Substitutions in a minibinder against a DUF4286 family protein

The binder covered a patch of beta sheet on a DUF4286 family protein from Flavobacteriales, along with a neighboring helix and loop. In the 89-residue starting design, strand 3 paired with a target strand, helix 2 lay across hydrophobic side chains on the sheet, and a loop met acidic residues on the target helix. All structures and binding effects described here were computed, and none was measured.

Target sequence: MFIYNVTINVEDSIHEKWKKWMIEIHIPEVLETGCFLESRFSQVIVKEESGTTYSIQYLYNDKEDFKVYEQLYAEELRNKTEDLFGGKYVAFRTTLDIIDIKNKKSL

Starting binder: SNETPLEVVERITAETVPPVLTVDIKAVRIPKSSAGSDMLSVRIAITVNEEKAAGLTDEEIEQKEFEFLLRLGNRLKAEFGISVDITVV

The predicted pose of the binder on its target:
Amino acid sequence: MFIYNVTINVEDSIHEKWKKWMIEIHIPEVLETGCFLESRFSQVIVKEESGTTYSIQYLYNDKEDFKVYEQLYAEELRNKTEDLFGGKYVAFRTTLDIIDIKNKKSL
Amino acid sequence: SNETPLEVVERITAETVPPVLTVDIKAVRIPKSSAGSDMLSVRIAITVNEEKAAGLTDEEIEQKEFEFLLRLGNRLKAEFGISVDITVV
């Protein structure tokens, strides 16, 4: 299993509107593609020069799911973000191969 | 400046990259959104210079990579005046 990680630094001027839009609209639209199993949206705890940094992690089963996402959906969904918030963010994207997952026992 | 977008990204990347990292720029594009706004799209590969990274932990190297990507993105946004999207391949 793999993670598609998106790290975004957003300017203060769009921060509240962007965060609400991410939670209510954008992340649900990414999941509706059927390419990902779940998402985790977190603020990154780091010393920034400006703005606020977030991470969105999308879990997916295999490389074919992500290849489908990139070929069919990624550009359209990135264009929606740019249409609403253009000039006000920086994003960088990485993929992670999950080596091991451990869970604390219930109880 | 008479620099192309690629030449600007190359210069700013060289000025920003820490000694422990080597960056290979794979592509630089400025696609337009459906609303006509521009976005700078950069694809890069990052390699750790093992000799210069000697004595650093894996966590310290990851932190340097993260800080580099944020700094690069912010400098490119300031230079181009548009949003920046960096893909690490």

Each variant was made from the parent sequence, meaning the best binder up to that point. Residues belong to the binder unless identified as the target's.

1. Serine 33 to tryptophan, with isoleucine 82 to valine, left predicted affinity about the same. Loop residue Ser33 had touched target Glu82 and hydrogen-bonded to target Asp83, whereas Trp33 found no stable partner. A new salt bridge from Arg29 to target Glu75 may have compensated. The parent sequence stayed.

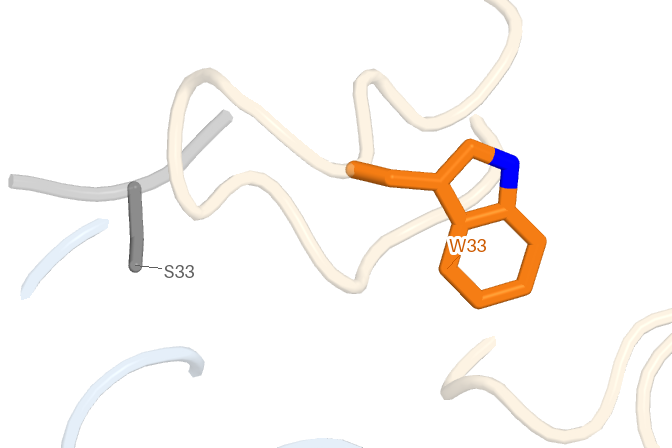
Serine 33 to tryptophan, old side chain gray and new orange; target residues, blue in close-ups, are too distant to appear here. These views use one predicted model apiece and draw its polar contacts as dashes; the discussion ignores those that don't recur across predictions.

2. Serine 33 to asparagine, methionine 39 to serine and arginine 71 to tryptophan were computed to be roughly neutral and were not kept. Position 33 again lost its contacts, while Ser39 preserved methionine's contact with target Glu82 and added a hydrogen bond. Neither side chain at 71 engaged the target steadily.

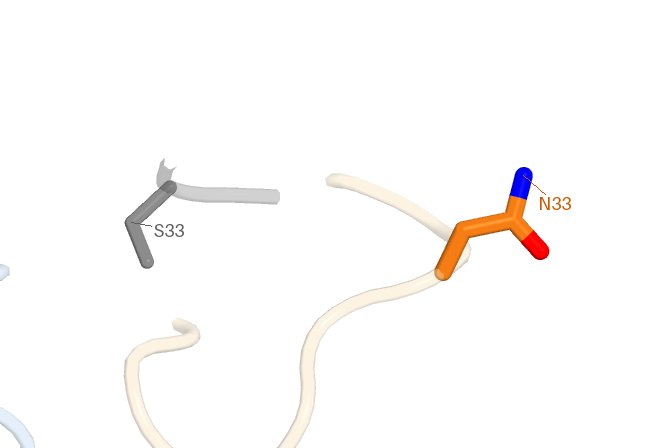
Serine 33 to asparagine, with no target residue near enough to draw.

3. Aspartate 38 to lysine was expected to enhance affinity and entered the parent sequence. Both side chains only grazed target Glu82 from the loop. The likely benefit was electrostatic, since a positive charge replaced a negative one near the target's acidic Glu82 and Asp83.

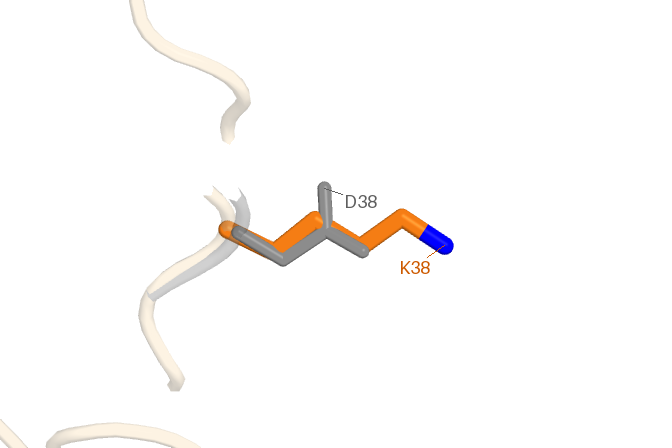
Aspartate 38 to lysine, with no target residue within drawing range.

4. With glutamate 65 to arginine, glycine 73 to alanine and asparagine 74 to leucine, all in helix 2, predicted affinity rose sharply. Gly73 and Asn74 had hardly reached target Val90, but Ala73 and Leu74 both packed against it. Arg65 only brushed target Thr94. Burying the valine and replacing a flexible glycine in a helix plausibly helped, although no substitution was isolated. All three were carried forward.

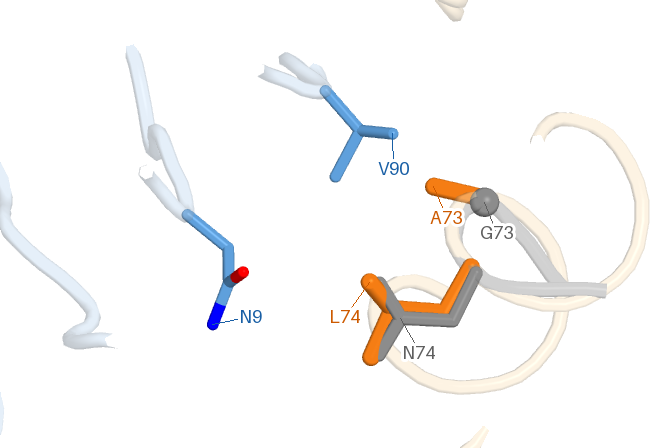
Asparagine 74 to leucine and glycine 73 to alanine, beside target Asn9 and Val90.

5. Lysine 77 to tyrosine plus serine 83 to leucine was predicted to bind far worse. Lys77 in helix 2 had formed a salt bridge with target Glu11, and loop residue Ser83 had hydrogen-bonded to the target backbone at Gly87, Lys88 and Tyr89. Tyrosine lacks the charge and leucine the hydroxyl, but the variant could not be placed reliably, so its contacts were unknown.

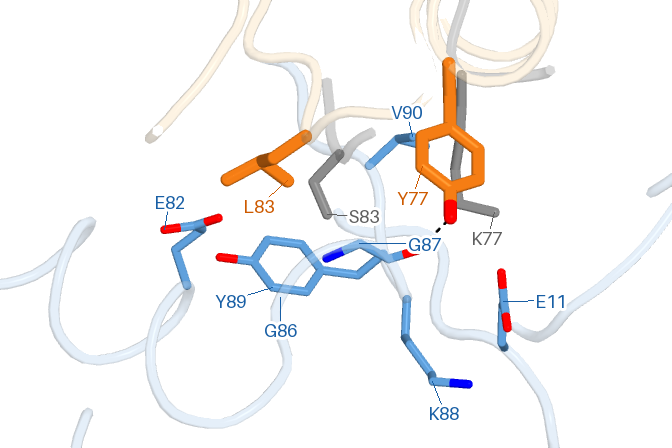
Lysine 77 to tyrosine and serine 83 to leucine, with target Glu11, Glu82 and Gly86 through Val90.

6. Phenylalanine 66 to leucine and valine 88 to isoleucine were computed to be strongly unfavorable. From helix 2, Phe66 had spanned target Thr7, Val44, Val46 and Phe92; leucine reached only the last two, suggesting that this patch suited a broad ring. Ile88 kept the strand pairing but shifted its packing from target Thr94 to target Phe92 and Arg93.

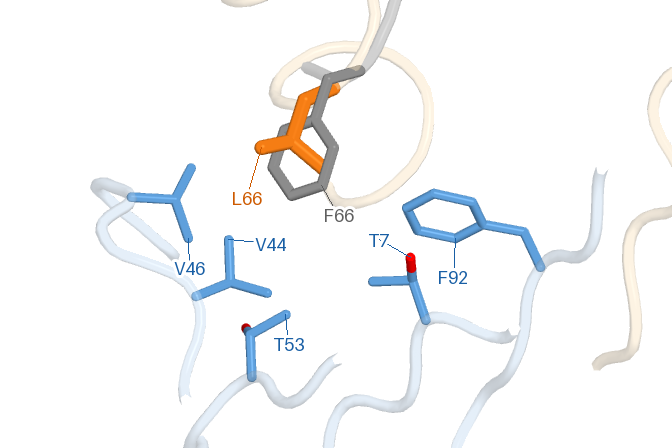
Phenylalanine 66 to leucine, among target Thr7, Val44, Val46, Thr53 and Phe92.

7. Predicted binding was weaker with alanine 73 to leucine, isoleucine 82 to arginine and threonine 87 to glutamine. Leu73 reached beyond target Val90 to target Ala91 and Phe92, but its neighbors Leu70 and Leu74 lost packing, perhaps crowded out by its bulk. Arg82 and Gln87 made only glancing contacts.

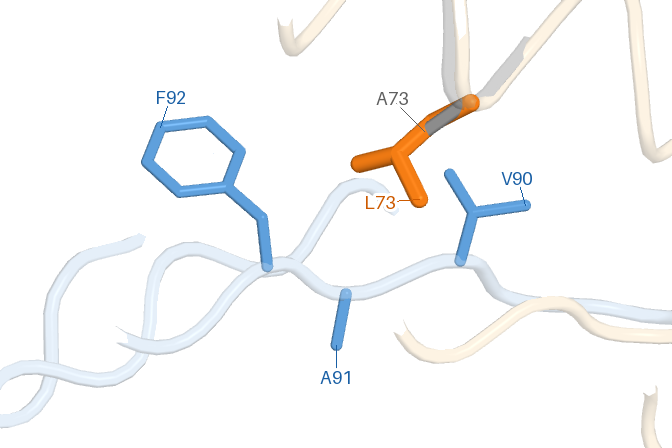
Alanine 73 to leucine, with target Val90, Ala91 and Phe92.

8. Glutamate 62 to glutamine, arginine 65 to isoleucine and alanine 73 to glycine made predicted affinity fall steeply. Neither Gln62 nor Ile65 held a target contact, and position 73 lost the methyl group that had rested on target Val90. Together with variant 7, this suggested that alanine was a good fit, though both variants carried other changes.

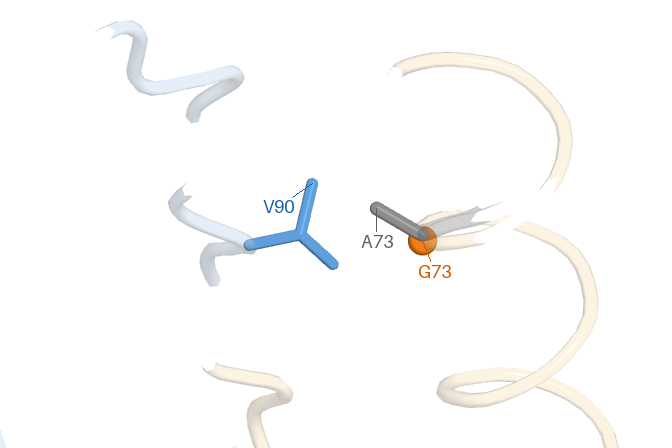
Alanine 73 to glycine, beside target Val90.

9. Leucine 69 to phenylalanine, lysine 77 to leucine and threonine 87 to isoleucine were expected to reduce affinity greatly. Leu77 still touched target Val90 but could not form the salt bridge to target Glu11. Phe69 retained contact with target Phe92, while Leu70 lost it. Either loss could have contributed.

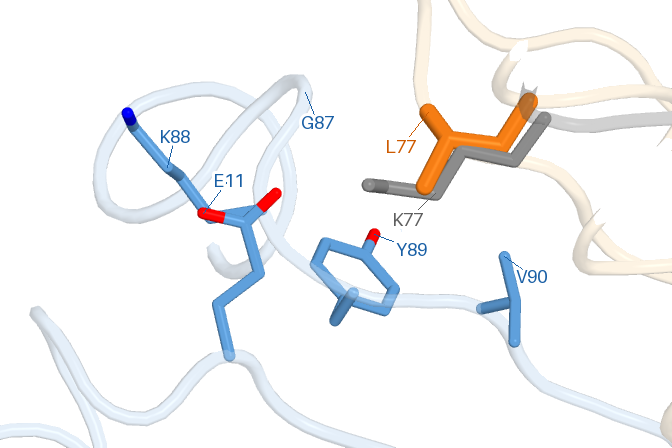
Lysine 77 to leucine, with target Glu11 and Gly87 through Val90.

10. Alanine 35 to lysine with threonine 87 to glutamine was predicted to bind better, and both joined the parent sequence. Like alanine, Lys35 lay against target Asp83, and its charge may have complemented the acidic helix even without a salt bridge. Gln87 on strand 3 only skimmed target Glu70 and Arg93. Their separate contributions were unresolved.

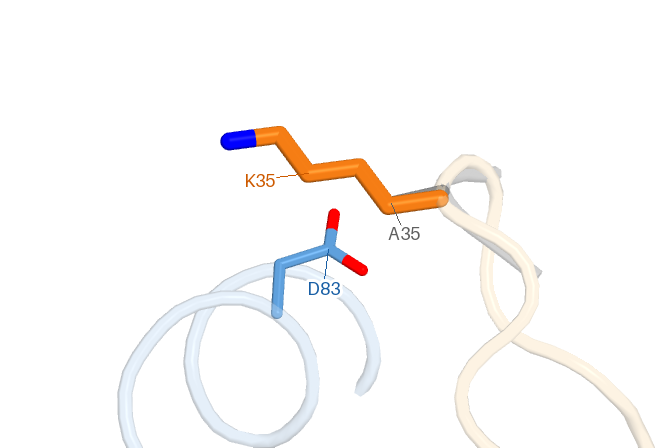
Alanine 35 to lysine, beside target Asp83.

11. Predicted affinity fell with threonine 13 to isoleucine, arginine 71 to lysine and isoleucine 82 to arginine. Positions 13 and 71 had no lasting target contacts, and position 82 remained marginally near target Gly87. Ser33 and Lys35 lost their hold on the target's acidic helix, hinting at an indirect effect.

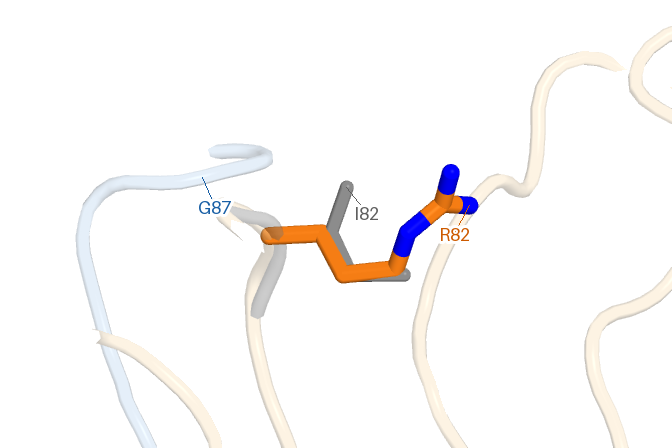
Isoleucine 82 to arginine, near target Gly87.

12. Glutamate 10 to glutamine and isoleucine 12 to leucine were computed to be unfavorable. Both sat in helix 1, outside the interface. Hydrogen bonds from Ser37 to target Glu82 and from Ser83 to target Lys88 disappeared, but the contacts did not reveal why.

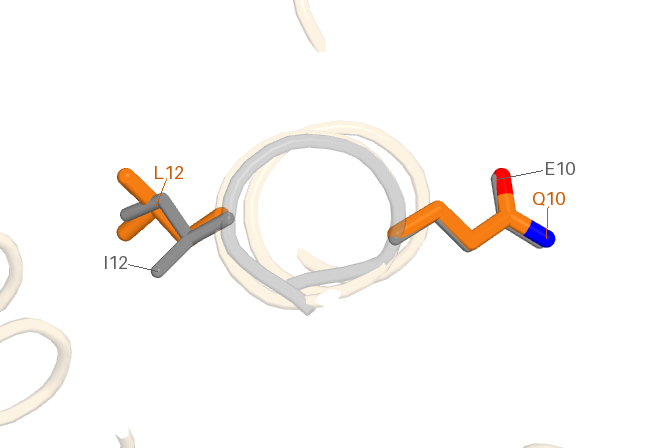
Glutamate 10 to glutamine and isoleucine 12 to leucine, with no target residue close enough to show.

13. Serine 34 to proline, phenylalanine 66 to tyrosine and lysine 77 to glutamine gave much weaker predicted binding. Tyr66 gained a hydrogen bond to target Glu48 but lost contact with target Thr7. Gln77 bonded to the target backbone at Gly87 and Tyr89, yet the salt bridge was gone. Neutral hydrogen bonds may have been a poor replacement for it, and proline may also have constrained the loop.

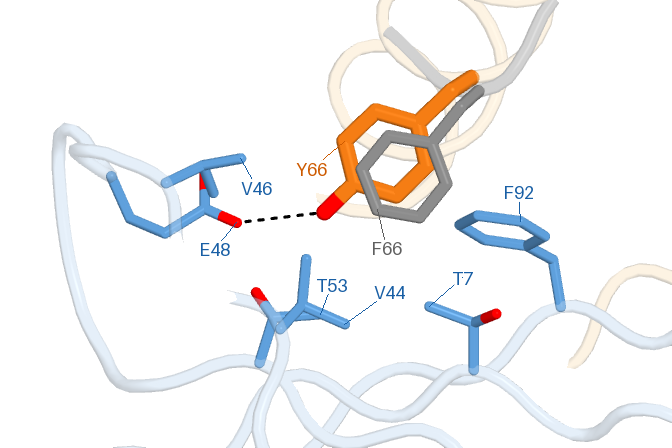
Phenylalanine 66 to tyrosine, with target residues including Thr7, Val44, Glu48 and Phe92.

14. Alanine 45 to glutamate plus arginine 71 to lysine was predicted to bind far worse. Neither position engaged the target before or after, although Ser33 and Lys35 lost their contacts. A new charge at position 45 in strand 2 might have disturbed the binder's own fold.

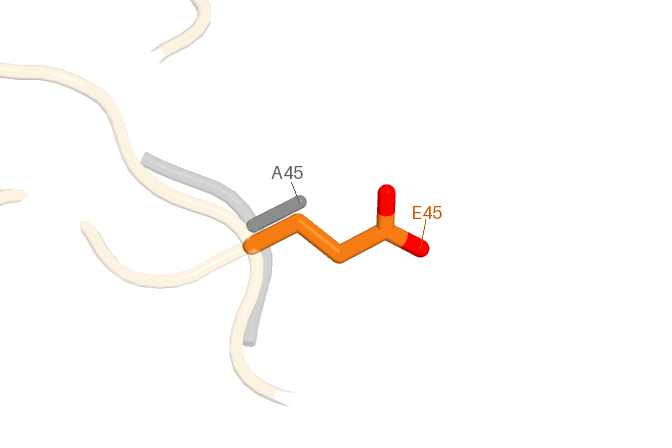
Alanine 45 to glutamate, with no target residue in drawing range.

15. Glutamate 59 to alanine left predicted binding essentially unchanged and was not retained. This helix 2 position had no steady target partner with either side chain, and a new contact between Leu70 and target Asn9 brought no evident benefit.

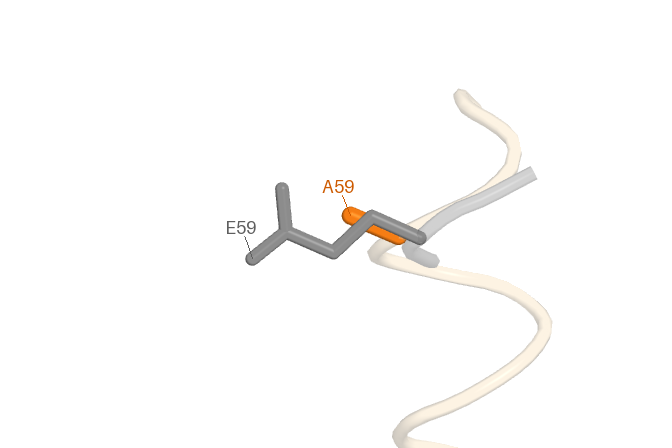
Glutamate 59 to alanine, too far from the target for any of its residues to appear.

16. Aspartate 24 to glutamate and arginine 71 to lysine were expected to reduce affinity substantially. Both preserved charge, and neither position, in strand 1 and helix 2 respectively, held a target contact. Lys38 gained a salt bridge to target Asp83 as Ser33 and Lys35 lost their contacts, which did not readily explain so large a drop.

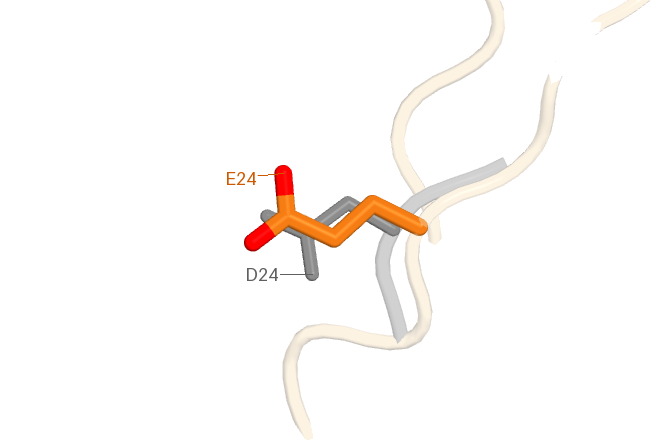
Aspartate 24 to glutamate, with no target residue near enough to show.

17. Threonine 13 to isoleucine alone was computed to be strongly unfavorable. This helix 1 position again stayed off the interface while Ser33 and Lys35 lost their contacts, so the effect was presumably indirect. It may also have contributed to the milder decline in variant 11.

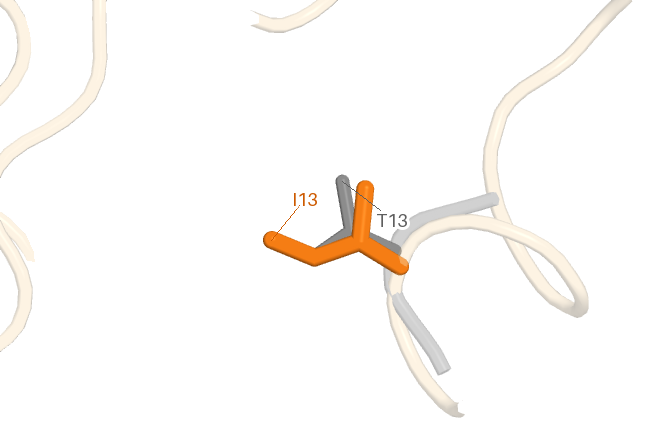
Threonine 13 to isoleucine, with no target residue close enough to draw.

The best design was variant 10, which was predicted to bind far better than the start and had a confidently modelled interface. It carried Lys38 from variant 3, Arg65, Ala73 and Leu74 from variant 4, and its own Lys35 and Gln87.

Final binder: SNETPLEVVERITAETVPPVLTVDIKAVRIPKSSKGSKMLSVRIAITVNEEKAAGLTDEEIEQKRFEFLLRLALRLKAEFGISVDIQVV

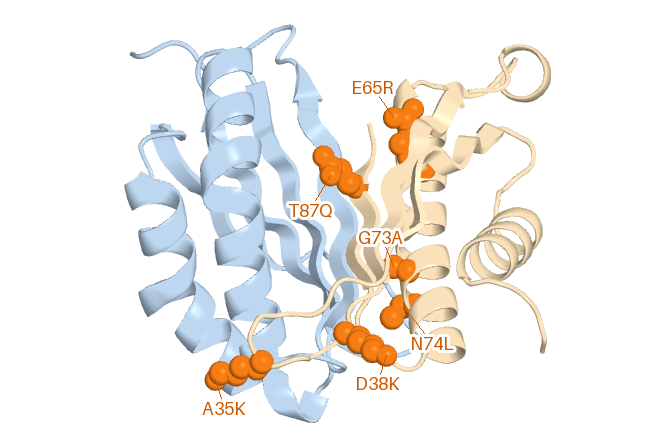
The final complex, with the target pale blue, the binder pale orange and side chains that differ from the start as orange spheres.

The predictions favored a binder that paired with the target's strand and covered the adjoining hydrophobic surface. Val84, Ile86 and Val88 supplied backbone hydrogen bonds to target Ala91 and Arg93, and Asp85 added a salt bridge to that arginine. On helix 2, the favored arrangement was phenylalanine at 66 and leucines at 69 and 70 around target Phe92, with a small alanine at 73 and a leucine at 74 against target Val90.

Around that core, they favored lysine at 77 for target Glu11, serine at 83 for the target's loop backbone, and lysines at 35 and 38 near target Glu82 and Asp83. They argued against an acid at 38 and isoleucine at 13, each tested singly. On the less direct evidence of combined substitutions, they also disfavored an uncharged residue at 77, leucine or tyrosine at 66, and glycine or leucine at 73. Even conservative substitutions outside the interface could lower predicted affinity.